# Antibody contacts on an acidic face of a PH domain-containing protein

This site mixes exposed nonpolar side chains with many carboxylates and a few arginines. A binder has to cover the nonpolar surface while leaving each nearby charge either paired or in water. The target is a PH domain-containing protein from a Thermoleophilaceae bacterium, and the binder is an antibody Fv, numbered sequentially along each chain. All structures and outcomes here are computed predictions, and real binding may differ.

Target sequence: MDTRTVLGELGDLVEESEEVLDMAAGINAGHDGVIVVTDRRLVFIAPRRKLSLRHDKVTSVEVKGRRLGTRIVVSLPEGRTTFSGIRQRHANDLAELVRERTPAAG

Starting design: VH: EVQLVESGGGLVKPGGSLKLSCAVSGFTFSKYAMSWIRQTPENRLEWVASIDSDGDDTYYPDSVKGRFTISRDNAKNTLFLQMSSLGSEDTAMYYCARVLNLHPYSPSLGPFRYWGPGTSVTVSS VL: DVQMTQSTSSLSASLGDRVTISCRASQDVLTLVNWYQQKPGGTVKLLIYYTKLRRSGVPSRFSGRGSGTDFSLTITNLEREDIATYFCQQGYDYPSTFGGGTKLEIK

In silico complex, binder last:
Amino acid sequence: MDTRTVLGELGDLVEESEEVLDMAAGINAGHDGVIVVTDRRLVFIAPRRKLSLRHDKVTSVEVKGRRLGTRIVVSLPEGRTTFSGIRQRHANDLAELVRERTPAAG
Amino acid sequence: EVQLVESGGGLVKPGGSLKLSCAVSGFTFSKYAMSWIRQTPENRLEWVASIDSDGDDTYYPDSVKGRFTISRDNAKNTLFLQMSSLGSEDTAMYYCARVLNLHPYSPSLGPFRYWGPGTSVTVSS
Amino acid sequence: DVQMTQSTSSLSASLGDRVTISCRASQDVLTLVNWYQQKPGGTVKLLIYYTKLRRSGVPSRFSGRGSGTDFSLTITNLEREDIATYFCQQGYDYPSTFGGGTKLEIK
């Protein structure tokens, strides 16, 4: 999956006034794709999997695992989802951007 | 608020050297890739250098490779462009720019979110 | 290198008009085209990125479209503050390149 191809679909998944803050290659539910964090949501884009998680619906974000197996676990009222295949420093930065924009988590 | 302020421009003779600086504030400088982009007297915009957030990787187009060196001092929130072997084609307004994304697909490809007011370089005999 | 061509270098329009500025890439750049505004005497400002996403604070009367090689920026309800030169830029392939600019003037 070419990151540039995946970014071409971003405009259909976010509002036109949304600002992209970061992106990273990653895996969700066994799909290789791109994680994009905007000022309003975390988006995952792959050929056969698209996910949009508004920051104001997120209850927690945790970075778990060892250096070679780093994961971002995003919790929502209805459950949780996990992003893997991300370098640890990049995962920490993505998680921080999301945490800063979640309600009451601080 | 984000501020980028270039300095060090001026008049130089062909073959000369000049070092530009860009003072940065309003964001965590060490987390962002940075670029230099120039605007020629014909108003064309040209990307001329990029550097990743920790300074390990640098990027240049063929037109300046070997003559220009981008560098950064993250402790002092300052970006630099060392230029040498200058010719008339290097006459331009030089802008310091920050990429939009924290970890861009490539530091050299933009989008370029913040630009300074520029510093003018004139290469004249 | 990918060449970005803005075939119209200067465009004159009236307040309240709808104007469209075109940009053509010499090869497929998917949707990775950005638009910048430079007002007279001012610095360059990002308006639109990845073809149609607006930078925070850009009015909704600015919009972008395109894919592949043909792109455009549309300004509706033209205002005096829109007097500027507009540049497209491809962010698809090294080295990044800009169009030559389109200078918009108000009659």

At the start, the heavy-chain CDR-H3 loop lies against target D22, H90 and D93. Light-chain CDR-L2 covers target L10, V14 and M23, while CDR-L1 and CDR-L3 meet target R4. Each step mutates the incumbent, the best design so far, and is compared with it.

## Around target R4

Step 1, light-chain Y92F, leaves predicted binding about the same. Phenylalanine keeps both the backbone hydrogen bond to target R4 and the packing against it, which suggests that the tyrosine hydroxyl contributes little. Light-chain Y50 loses its contact with target M23 at no evident net cost. The starting design remains the incumbent.

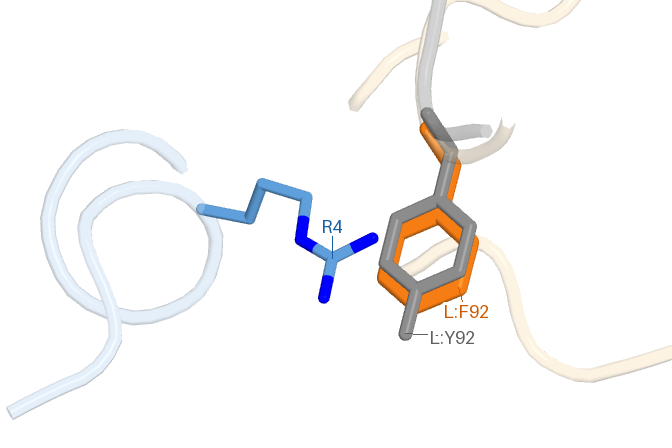
Light-chain Y92F is shown beside target R4, with the old side chain gray, the new one orange and the target's residues blue. Dashes in these pictures mark polar contacts in a single prediction; the text goes by what most predictions agree on, which may be fewer bonds.

Step 2, light-chain L32E + Y92Q, gives a far poorer predicted binder and is discarded. Both original side chains rest against target R4, but the variant has no reliable modelled placement. Although glutamate could in principle pair with arginine, these positions may depend more on nonpolar packing. The effects of the two mutations cannot be separated.

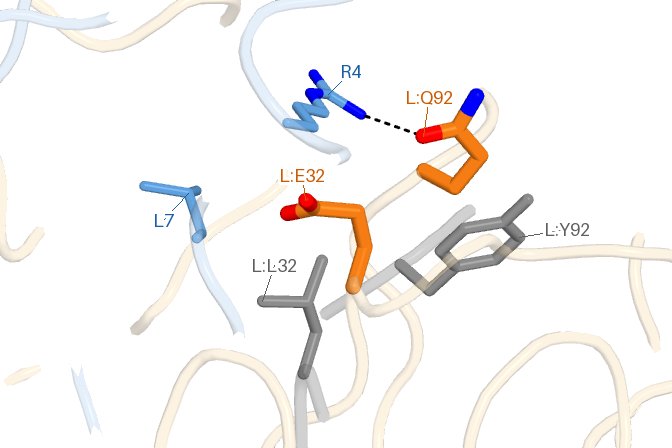
Light-chain L32E + Y92Q is shown with target R4 and L7.

## Target E19 and the neighboring nonpolar patch

With heavy-chain R113N in step 3, predicted binding is weaker. Arginine forms a salt bridge with target E19, whereas the shorter, neutral asparagine finds no lasting partner. Lost reach to E19 is a plausible cause, though hydrogen bonds also rearrange elsewhere, and heavy-chain H103 loses its bond to target H90. The incumbent stands.

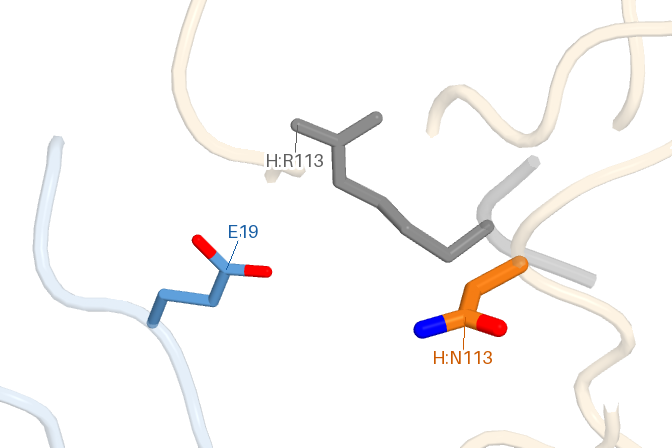
Heavy-chain R113N is shown with target E19.

Light-chain Y50R, step 4, makes predicted binding much weaker and is dropped. The tyrosine ring lies on target L10 and M23, and with arginine the complex can no longer be placed with confidence. The likely difficulty is that a charged group replaces a ring on nonpolar surface, where little compensates for stripping away its water.

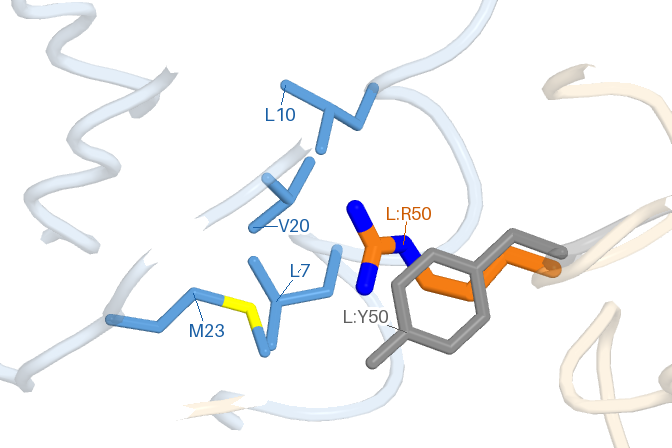
Light-chain Y50R is shown with target L7, L10, V20 and M23.

## Light-chain contacts at target R4 and E16

Step 5 introduces light-chain Y92D, a far poorer predicted binder that is also set aside. Tyrosine's contacts with target R4 give way to an uncertain binding geometry. Since phenylalanine is tolerated here, the position appears to need a broad ring against the arginine, and an opposite charge is no substitute.

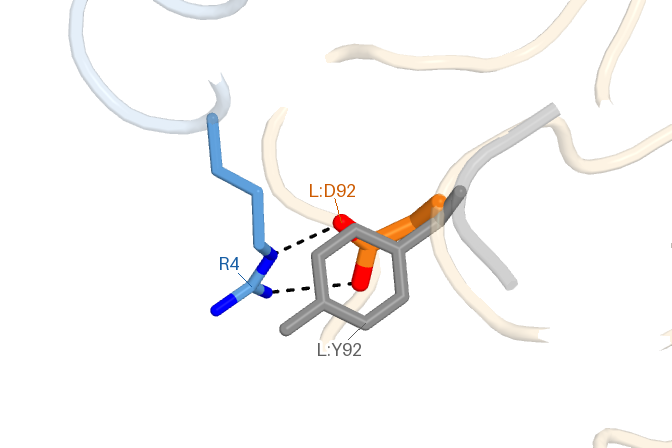
Light-chain Y92D is shown with target R4.

In step 6, light-chain R54H leaves predicted binding essentially unchanged. Histidine gives up the salt bridge to target E16 but preserves the packing and the hydrogen bond between the two backbones. The salt bridge therefore seems dispensable. The incumbent keeps its arginine.

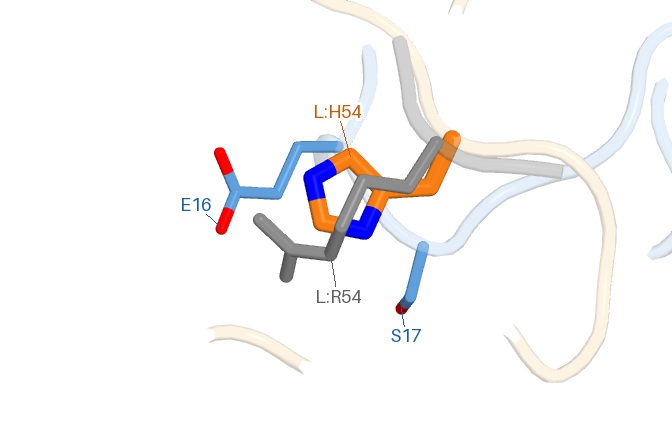
Light-chain R54H is shown with target E16 and S17.

In step 7, light-chain R54E weakens predicted binding and is not kept. The contacts with target E16 are replaced by a close approach of two negative charges, and heavy-chain R113 loses its salt bridge to target E19. Taken with the histidine result, this suggests that the position can do without attraction but suffers from repulsion.

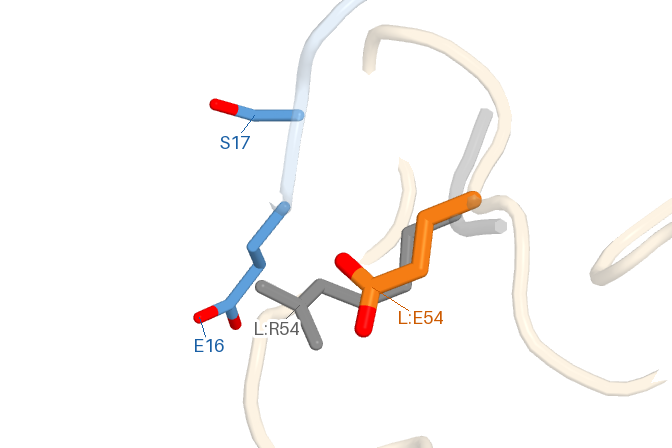
Light-chain R54E is shown with target E16 and S17.

## CDR-H3 and the adjoining light-chain surface

Step 8, heavy-chain H103Y, yields a better predicted binder, which becomes the incumbent. Histidine hydrogen-bonds to target D22, H90 and D93. With tyrosine the Fv shifts, and the ring settles among target R4, L7, M23, A24, A25 and V34. The residue also hydrogen-bonds to target T3 and pairs its backbone with that of target M23. Burying this largely nonpolar surface plausibly outweighs the lost polar network.

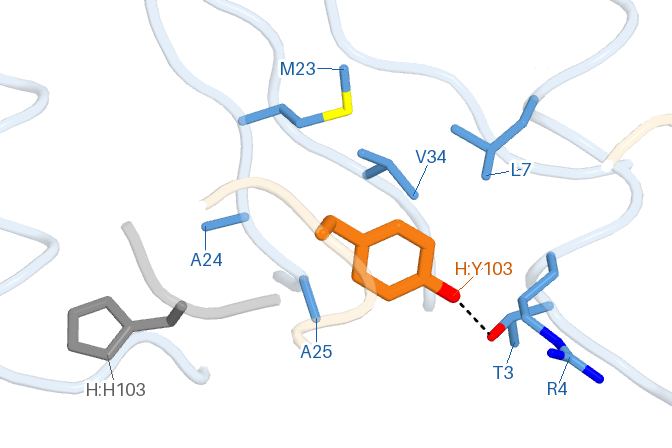
Heavy-chain H103Y is shown with target T3, R4, L7, M23, A24, A25 and V34, with the old binder laid onto the new pose.

Predicted binding is weaker in step 9, heavy-chain Y103F + light-chain Y49L, so the incumbent stays. The Fv moves, and phenylalanine touches target A24 and H90 without the hydrogen bonds to T3 and M23. Leucine packs against target V20, which light-chain Y49 only grazes in the incumbent. The lost hydrogen bonds may matter, but either mutation could be responsible.

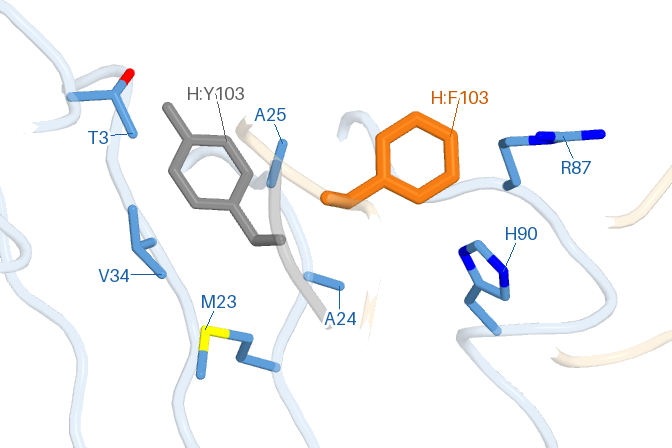
Heavy-chain Y103F is shown with target T3, M23, A24, A25, V34, R87 and H90.

Step 10, heavy-chain L102Y + light-chain L53N, produces a much poorer predicted binder and is rejected. Heavy-chain L102 rests on target D22 and M23, while its replacement only brushes target V14 and E18 in a shifted complex. Light-chain N53 exchanges leucine's packing on target L10, G11 and V14 for hydrogen bonds to the backbone of G8 and G11. The combined loss of nonpolar contact is a likely explanation.

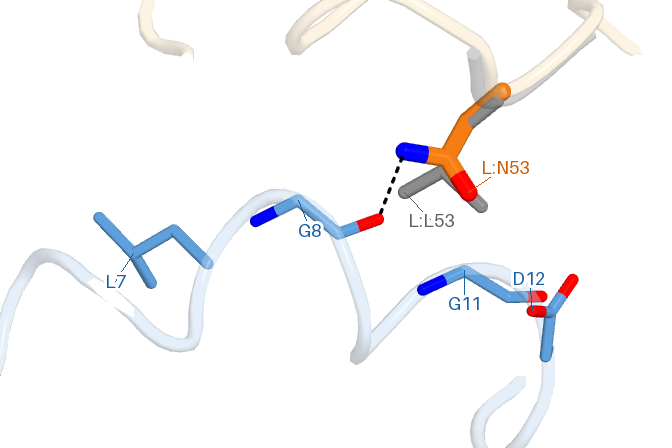
Light-chain L53N is shown with target L7, G8, G11 and D12, with the old binder laid onto the new pose.

For light-chain Y50R + Y92R, step 11, predicted binding is far weaker, and neither mutation is retained. The incumbent's rings cover target L7 and M23 from position 50 and target R4 from position 92. The variant has no dependable docking arrangement. Light-chain Y50R alone has the same effect in step 4, so this says little about arginine at position 92.

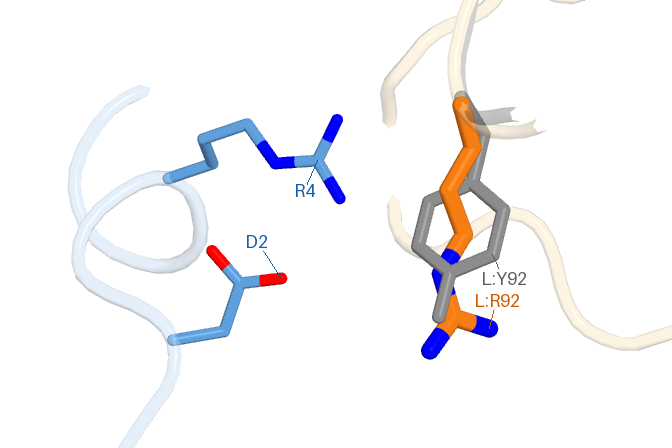
Light-chain Y92R is shown with target D2 and R4, with the variant laid onto the earlier design's pose.

Heavy-chain Y105F, step 12, makes predicted binding stronger and is carried forward alongside heavy-chain H103Y. Tyrosine packs against target H90 and hydrogen-bonds to it, whereas phenylalanine lies against target R4 in a repositioned complex. Heavy-chain K31 and D54 gain salt bridges to target E96 and R89, respectively. Heavy-chain Y103 leaves target T3 and R4 and now sits on A24 and H90. Removing the hydroxyl may free the loop to adopt this arrangement, so the benefit need not be local.

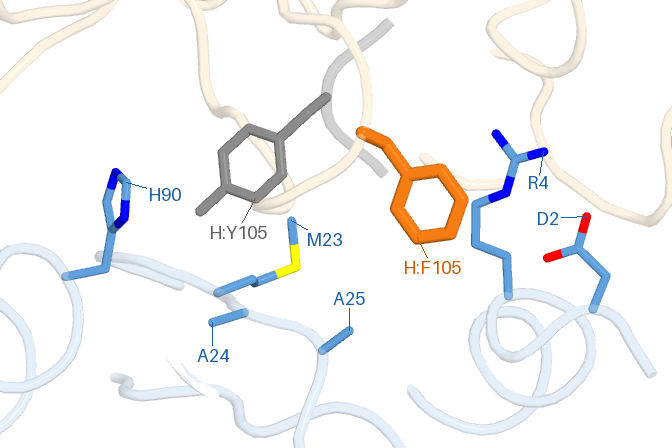
Heavy-chain Y105F is shown with target D2, R4, M23, A24, A25 and H90.

## The target's acidic side chains

Step 13, heavy-chain K31V + light-chain R54Y, gives much weaker predicted binding and is discarded. In the incumbent the lysine pairs with target E96, and the arginine makes only marginal contact with target E16. The variant's placement is too uncertain to read. Removing two positive charges opposite an acidic surface could explain the result, but neither mutation is tested alone.

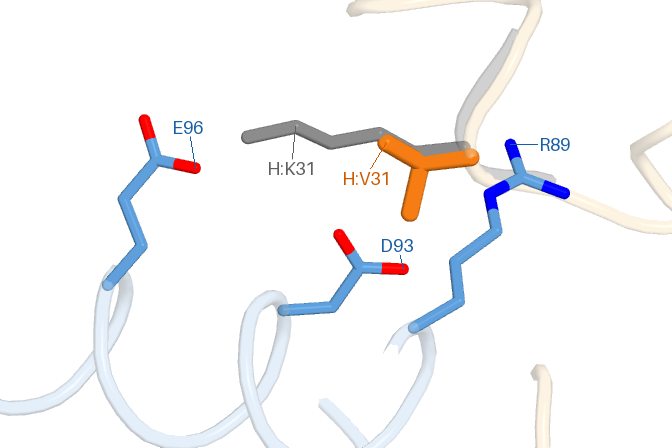
Heavy-chain K31V is shown with target R89, D93 and E96, with the variant laid onto the earlier design's pose.

Step 14, heavy-chain Y103K + R113Y, gives stronger predicted binding and a new incumbent. Lysine keeps tyrosine's packing on target A24 and H90 and its backbone bond to A25, while adding a backbone bond to M23 and a salt bridge to D22. Its long aliphatic stem and charged tip seem suited to this mixed surface. Heavy-chain Y113 hydrogen-bonds to target E19, replacing arginine's salt bridge and packing there and its bond to the V20 backbone. The gain can be credited only to the pair.

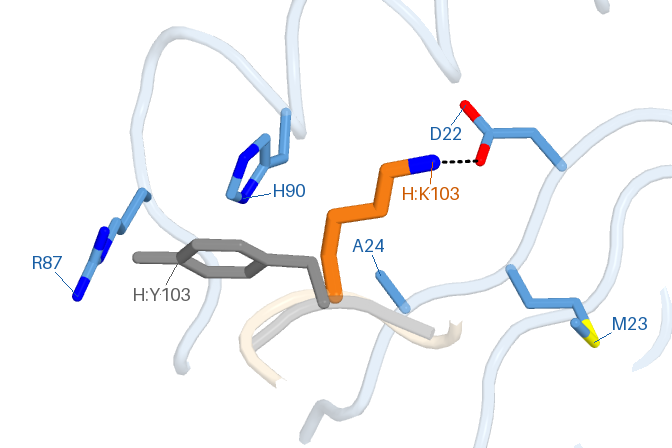
Heavy-chain Y103K is shown with target D22, M23, A24, R87 and H90.

## Along target E19 to M23

A far poorer predicted binder comes from step 15, heavy-chain Y114F + light-chain Y50W, and the incumbent holds. Phenylalanine lacks the hydroxyl and loses tyrosine's hydrogen bond to target E19. Tryptophan covers target L7, L10 and M23, just as light-chain Y50 does. The missing bond or the larger ring could be costly, but these modest contact changes do not clearly account for so large a drop.

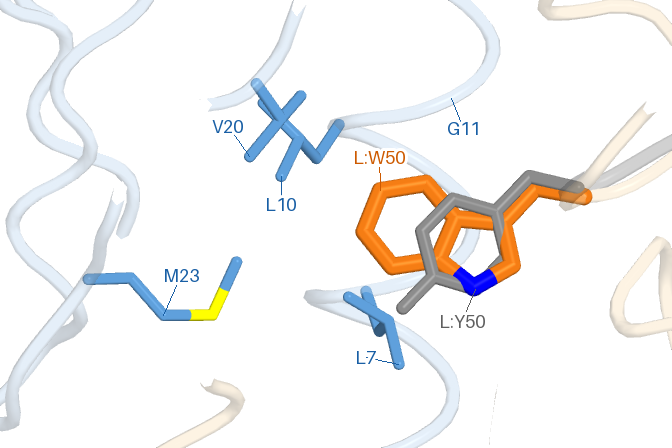
Light-chain Y50W is shown with target L7, L10, G11, V20 and M23, with the old binder laid onto the new pose.

With heavy-chain N101F in step 16, predicted binding is much weaker, and the mutation is dropped. Asparagine scarcely reaches target D22 and M23, while phenylalanine packs against both and against V20. However, heavy-chain L100 loses target V20 and M23, and heavy-chain L102 loses target A24. The new ring appears to displace neighbors that already cover this surface.

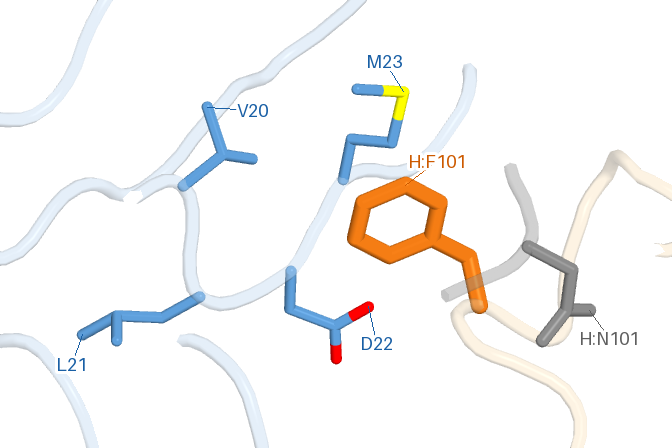
Heavy-chain N101F is shown with target V20, L21, D22 and M23.

Step 17, heavy-chain Y32L, is a much poorer predicted binder and is not adopted. Neither residue makes a persistent target contact, so direct contacts do not explain the outcome. Elsewhere some contacts form, but heavy-chain K103 loses its salt bridge to target D22, and heavy-chain L100 and L102 lose target V20 and V34, respectively. The tyrosine may help support CDR-H3.

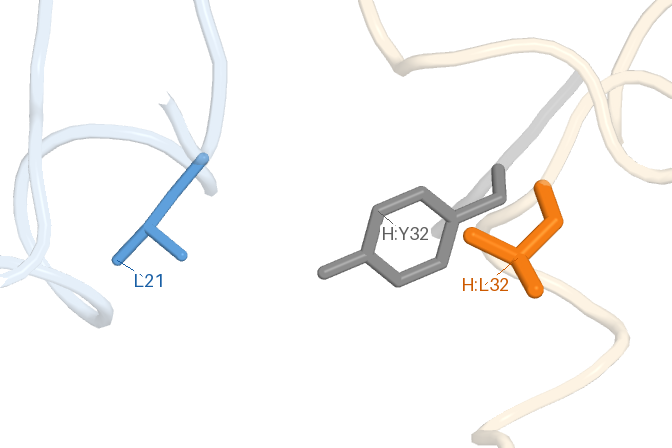
Heavy-chain Y32L is shown with target L21.

## The whole interface

The best design is the incumbent from step 14, a far better predicted binder than the start. It carries heavy-chain H103K + Y105F + R113Y, with the light chain unchanged.

Final design: VH: EVQLVESGGGLVKPGGSLKLSCAVSGFTFSKYAMSWIRQTPENRLEWVASIDSDGDDTYYPDSVKGRFTISRDNAKNTLFLQMSSLGSEDTAMYYCARVLNLKPFSPSLGPFYYWGPGTSVTVSS VL: DVQMTQSTSSLSASLGDRVTISCRASQDVLTLVNWYQQKPGGTVKLLIYYTKLRRSGVPSRFSGRGSGTDFSLTITNLEREDIATYFCQQGYDYPSTFGGGTKLEIK

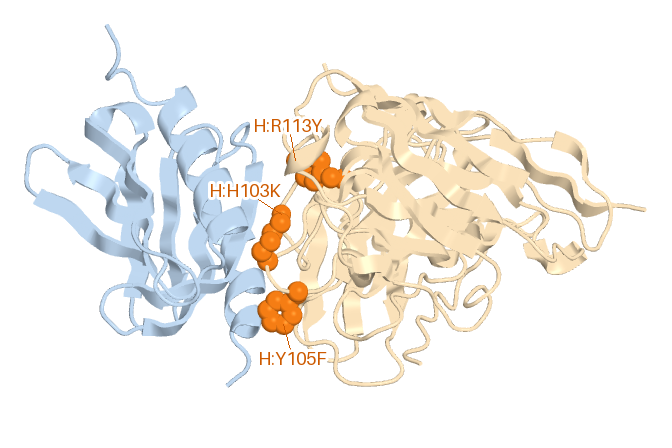
The final complex is shown with the target pale blue, the binder pale orange and the side chains that differ from the start as orange spheres.

The predictions favor a CDR-H3 that combines backbone pairing with nonpolar packing along the target strand from D22 to A25. Heavy-chain L100 and L102 supply packing, and heavy-chain K103 bonds to the strand's backbone while reaching target D22. Tyrosine also improves on histidine at that position, and lysine's further advantage is seen only together with heavy-chain R113Y. At heavy-chain position 105, phenylalanine is preferred to tyrosine.

On the light chain, the favored pattern is Y50 and L53 over the nonpolar patch around target L10, with L32 and an aromatic residue at position 92 against target R4. The evidence for the leucines on both chains rests on modelled contacts and, for most, paired mutations. At the edges, the best model has heavy-chain Y113 and Y114 hydrogen-bonding to target E19. It also pairs heavy-chain K31, heavy-chain D54 and light-chain K52 with target E96, R89 and D12, respectively.

The predictions disfavor arginine at light-chain position 50, acidic residues at light-chain positions 54 and 92, and the short asparagine at heavy-chain position 113. They also favor leaving heavy-chain N101 and Y32 in place: both make little target contact themselves, yet the replacements tried disturb the CDR-H3 residues that carry the interface.